# Refining a minibinder against a Burkholderia SnoaL-like protein

The target, a SnoaL-like domain-containing protein from Burkholderia: MTPQETIDRMEIQDLLTRYCHAVDRHDWHEFERLFAANATLDYTAFGGPAGSRAEIAAYLEHVTSAMRGTQHTISTSLLIVDGDAATARTAGQAMMISAGEAGDDRVCFVGLWYRDLLVRTECGWRIQRRTQERSWMHNAPPVTAS

The starting binder, 86 residues long: MKEALEEIKKVIKGYEGDPALGPIFKRVFENLERLLKSGDFEIAAAAVYNFQANPELYKPMKKAYKEALKEYEKKKKKKKKKKKKK

Modelled complex:
């Protein structure tokens, strides 16, 4: 492993971490530093859409805006760096927090994988293509309830 | 199910002026309709859940889901009766 590859792996891990913080803080301007301008994001495995970085950011704002909060976590990134390109497969979990009937926290748990193609740009590493994979949910309100 | 889907279309039309939400909600609706038609109810449920904070979309999306599920179960029961031989 070269010193440059070591630096690249550290920078990519930081970028993946910053995505979680950006979503949880609703810092959608940060997507410009996380995703390439022409990036494609595919969130259909979890019932969302596929779209541009701006379209997905607007979608995520809409779905999270009335929640008490969210907490995204990542771990176990399998990272392969090849010059100015990289791939990552990253385990993720998100806690989606809303008000329960008693005014307590109601937590819905979401588990997924992110599959990323990343590219080095003049401004640093960026995600060029992201796909969600193999989602599960726990404690979501039943759709059939009134 | 047609009435619930038309209600969703009407609400989504109100977002046409939003350059990001307009196109993305149209794609979400098209995906939801496809998922309900194909019987992919687990992914459809996630799609509906994602809108729980927007009652104008959530309510008709739930209605469309419930009606599609009911129609799917009716078709399964009719298939079983037709294959039943006496």
């Amino acid at each position: 492993m070269t010193p440059q590859e070591t630096i690249d792996r550290m920078e990519i891990q930081d970028l993946l971490t910053r995505y979680c913080h950006a979503v949880d803080r609703h810092d959608w301007h940060e997507f410009e530093r996380l995703f390439a301008a022409n990036a494609t994001l595919d969130y259909t495995a979890f019932g969302g859409p596929a779209g541009s970085r701006a379209e997905i950011a607007a979608y995520l704002e809409h779905v999270t805006s009335a929640m008490r909060g969210t907490q995204h976590t990542i771990s176990t990134s399998l990272l392969i760096v090849d010059g100015d390109a990289a791939t990552a497969r990253t385990a993720g979990q998100a806690m989606m927090i809303s008000a329960g009937e008693a005014g307590d926290d109601r937590v819905c748990f979401v588990g997924l994988w992110y599959r990323d193609l990343l590219v080095r740009t003049e401004c640093g590493w960026r995600i060029q293509r992201r796909t969600q994979e193999r989602s599960w949910m726990h404690n979501a309100p039943p759709v059939t309830a009134s | 199910m047609k009435e619930a889907l038309e209600e969703i279309k009407k609400v989504i039309k109100g977002y046409e002026g939003d350059p990001a939400l307009g196109p993305i909600f149209k794609r979400v609706f098209e995906n939801l309709e496809r998922l309900l038609k194909s019987g992919d109810f687990e992914i459809a449920a996630a799609a509906v859940y994602n809108f729980q904070a927007n009652p104008e979309l959530y309510k008709p999306m739930k209605k469309a889901y419930k009606e599609a599920l009911k129609e799917y179960e009716k078709k399964k029961k009719k298939k079983k009766k037709k294959k039943k031989k006496k």

The site includes a target helix (E55 to V63), the preceding loop (T44 to A50), nearby strands and the C-terminal tail (A140 to S146). The binder meets it with its second, third and fourth helices. All structures and effects on binding here come from computation, not experiment. Each design is compared with the template, the best design up to that point.

## 1. What do A47L and A53V do?

The pair is predicted to impair binding. Binder L47 rests on target G47 as alanine did, and loop residue V53 adds target V63 to its contact with A66. These contacts do not explain the decline, and the template stays.

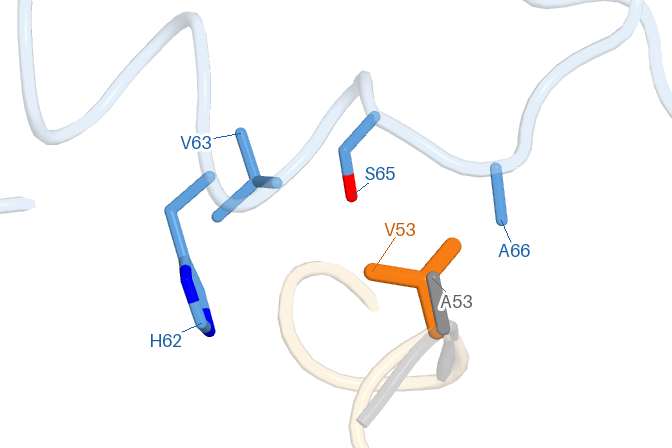
A53V near target H62, V63 and A66, with the old side chain gray, the new one orange and target residues blue. Throughout, dashed lines are the polar contacts of just the one model drawn; the text counts only contacts that most of the models share.

## 2. How does Q52F fare?

It underperforms badly in silico and is dropped. Binder Q52, in a loop, only grazes target P141, yet with phenylalanine no reliable complex emerges. The loop may not accommodate a rigid, hydrophobic ring here.

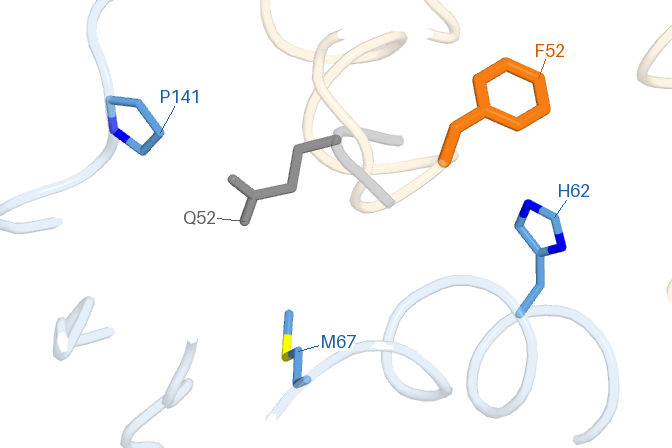
Q52F laid onto the template's pose, near target H62, M67 and P141.

## 3. What happens with A46W and N50L?

Together they are predicted to be helpful, and they enter the template. In the binder's third helix, A46 hardly reached target F46 and M137, whereas tryptophan lies against both, plus M96, C108 and P141. L50 gives up asparagine's hydrogen bonds to target Y59 and the F46 backbone for contact with V63. This largely nonpolar surface probably rewards hydrophobic burial, though neither replacement can be credited alone.

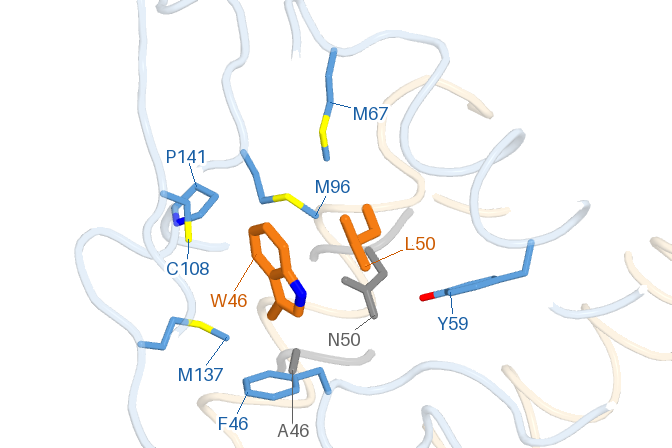
A46W and N50L among target F46, Y59, M96, C108, M137 and P141.

## 4. What does I24V change?

It outperforms the template in silico and is carried forward. In the binder's second helix, valine keeps contact with target E55 and Y59 but loses P49, while binder N54 regains a hydrogen bond to target H62. The smaller side chain may let the binder settle more closely.

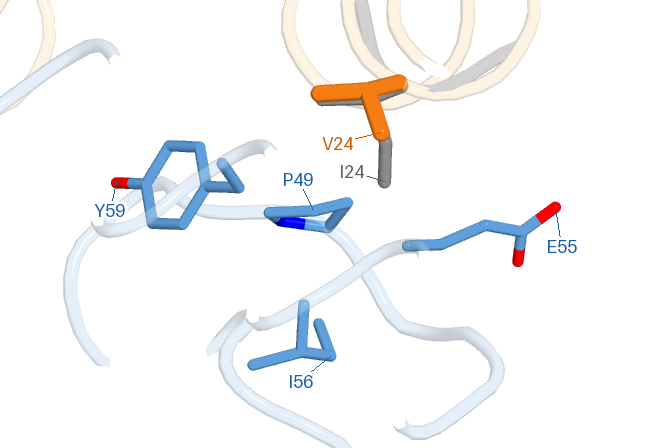
I24V beside target P49, E55 and Y59.

## 5. What about L21D with Y65H?

This pair is predicted to be very harmful, yields no dependable pose and is discarded. Binder L21 lay against target A58, and binder Y65 against target V143. Both nonpolar contacts plausibly suffer from more polar partners, but either replacement could be responsible.

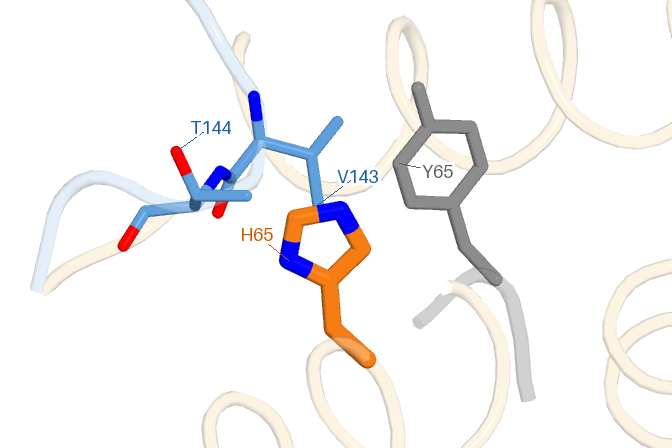
Y65H laid onto the template's pose, near target V143 and T144.

## 6. How do E42T and L50R compare with the template?

They underperform in silico, so the template holds. Shortening binder E42 to threonine removes a salt bridge with target R134. Binder R50 still touches target V63 but brings charge to a hydrophobic patch. Either change could be costly.

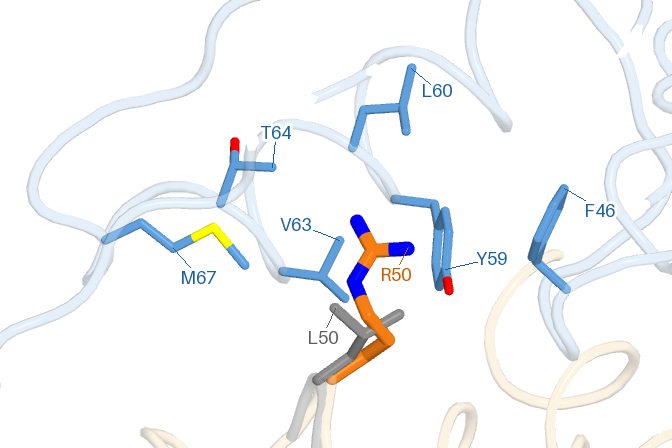
L50R near target F46, Y59, V63 and M67.

## 7. What follows from Y49L and N54G?

Binding is predicted to be severely impaired, and neither is kept. Binder Y49 hydrogen-bonded to target S98 and lay against P141, while binder N54 hydrogen-bonded to target H62. The new side chains can form neither bond, which may be why no convincing pose appears.

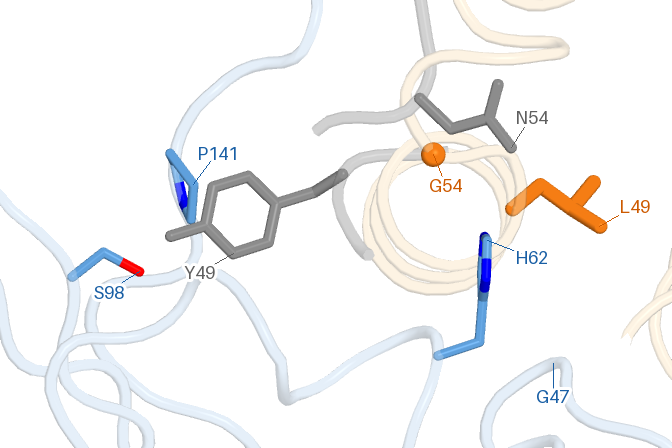
Y49L and N54G laid onto the template's pose, near target H62, S98 and P141.

## 8. What is the effect of L50F and K66E?

The combination is predicted to be harmful and is set aside. Binder F50 reaches target M96 as well as V63, and E66, in the fourth helix, touches target T144, which lysine only skimmed. However, binder N31 loses its hold on target T44 and G47. The larger ring may shift the binder, though its effect is not isolated.

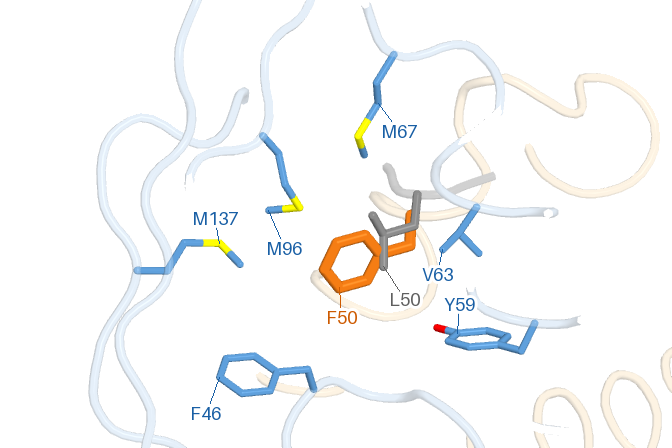
L50F near target F46, V63, M67 and M96.

## 9. Where do R27S and K66E lead?

They are predicted to improve binding and join the template. Binder S27 trades arginine's salt bridge with target E55 for a hydrogen bond to the A50 backbone, while binder P23 now meets E55. Binder E66 rests on target A145. A short polar side chain may fit the target loop better. Since K66E also appears in design 8, its partner seems to matter.

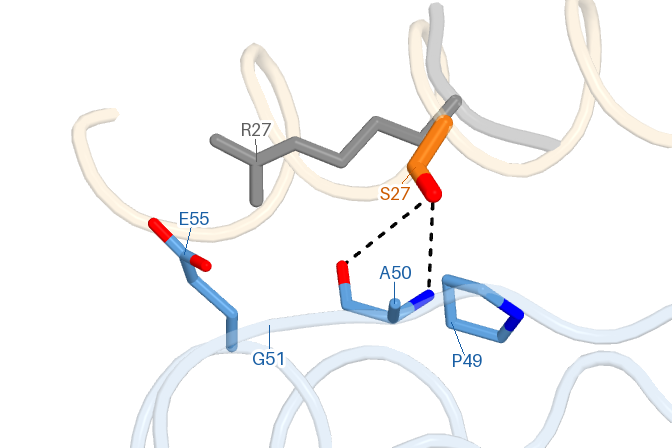
R27S beside target P49, A50 and E55.

## 10. Does E66Q matter?

It is predicted to be harmless but no better, so E66 stays. Binder Q66 hydrogen-bonds to the target's T144 backbone instead of touching A145. A negative charge seems unnecessary here.

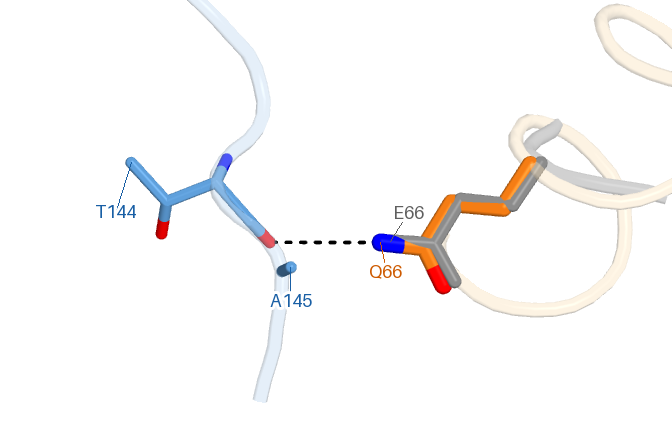
E66Q beside target T144 and A145.

## 11. What does A45M bring?

It ties with the template in silico and is not adopted. Binder A45 only brushed target V143, whereas methionine reaches A140 and P141. Meanwhile, binder K62 loses contacts with target T144 and A145, so gain and loss may cancel.

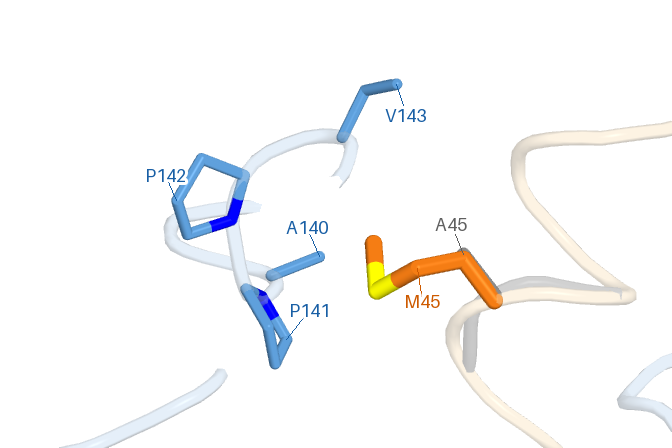
A45M near target A140, P141 and V143.

## 12. How does F51L perform?

Predicted binding is essentially unchanged, and the template keeps F51. The binder's ring lay against target Y59, H62 and V63, while leucine only grazes the last two. Those ring contacts apparently matter less than their extent suggests.

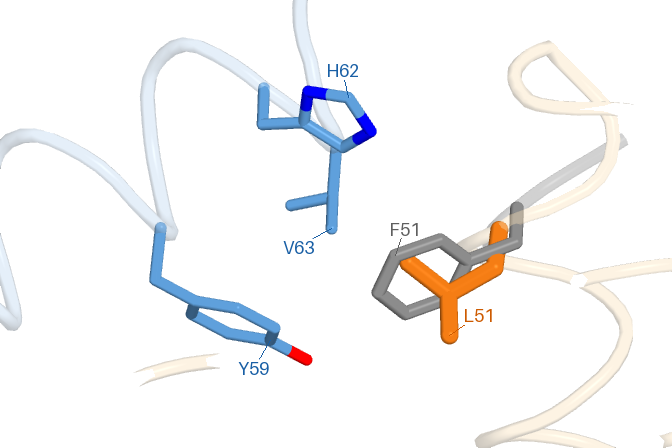
F51L beside target Y59, H62 and V63.

## 13. What comes of P19E and F25R?

They underperform by a wide margin in silico and are rejected. Binder P19 lightly touched target E55, and binder F25 leaned on target H62. Neither new residue makes a lasting contact, and binder N54 loses its hydrogen bond to H62. Weaker support around that histidine is one plausible cause; placing glutamate near target E55 is another.

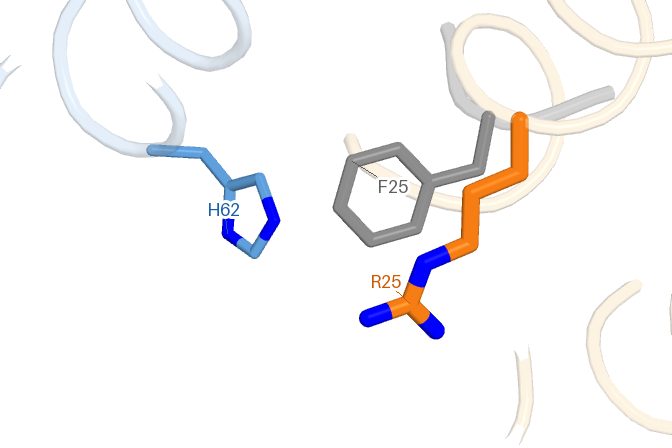
F25R near target H62.

## 14. What difference does E66V make?

It is predicted to be neutral, leaving the template as it is. Binder V66 loses the contact with target A145 and finds no steady substitute, suggesting that this contact contributes little.

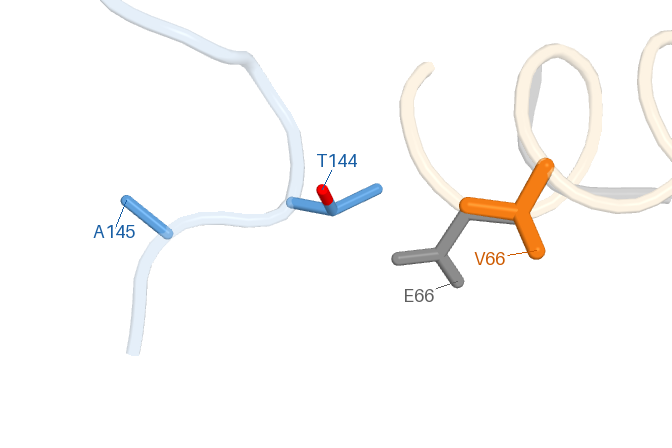
E66V near target T144 and A145.

## 15. And E66L?

It performs on a par with the template in silico and is not retained. Binder L66 touches target T144 and A145, while binder K62 loses some contact with T144. Acidic, neutral polar and hydrophobic side chains thus serve about equally here.

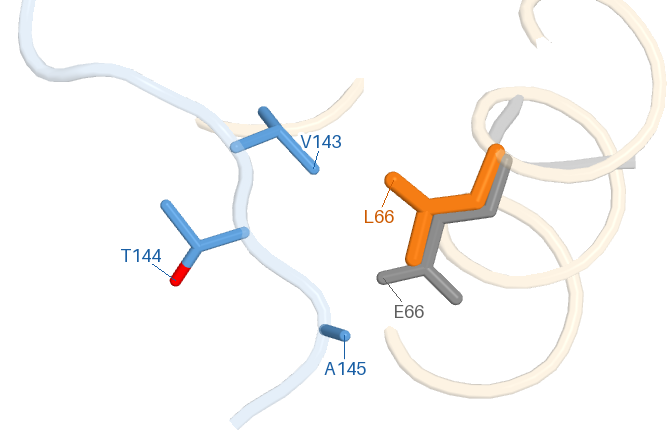
E66L near target V143, T144 and A145.

## 16. What do V28I and N31Y do?

They are predicted to impair binding sharply, so the template stands. Binder I28 keeps valine's contacts with target G48, P49 and Y59. Binder Y31 retains asparagine's hydrogen bond to the target's T44 backbone but loses the one to G48, and binder S27 lets go of target P49 and A50. Extra bulk may push the second helix away from this loop.

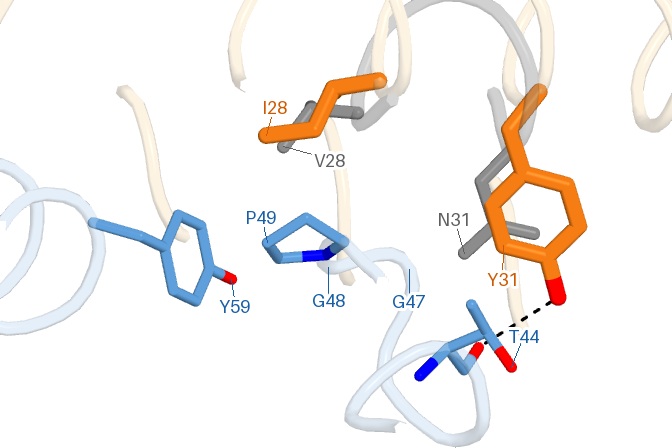
V28I and N31Y against target T44, G47, G48, P49 and Y59.

## What this target wants from a binder

The best design comes from design 9, carries I24V, R27S, A46W, N50L and K66E, and far outperforms the start in silico, with a confidently modelled interface: MKEALEEIKKVIKGYEGDPALGPVFKSVFENLERLLKSGDFEIAAWAVYLFQANPELYKPMKKAYEEALKEYEKKKKKKKKKKKKK

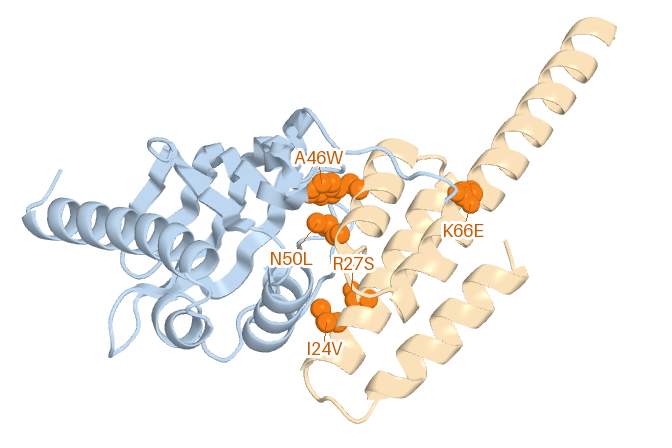
The final complex, with the target pale blue, the binder pale orange and side chains changed from the start as orange spheres.

The predictions favor a hydrophobic center: a large aromatic at binder position 46 against target F46, M96, C108, M137 and P141, and leucine at 50 against target V63. Along the target's T44 to A50 loop, they favor compact binder residues: V24 and V28 for packing, and S27 and N31 for backbone hydrogen bonds.

Around this center, the modelled interface pairs binder E42 with target R134, Y49 with target S98, and F25 and N54 with target H62. Binder L21 and Y65 cover target A58 and V143. Most of these preferences rest on paired replacements, so individual contributions remain uncertain.

Binder positions 45, 51 and 66 tolerate the alternatives tried on their own. The predictions argue against phenylalanine at 52 and, more tentatively, against charge at 21, 25 or 50, a ring at 50, and added bulk at 28, 31, 47 or 53.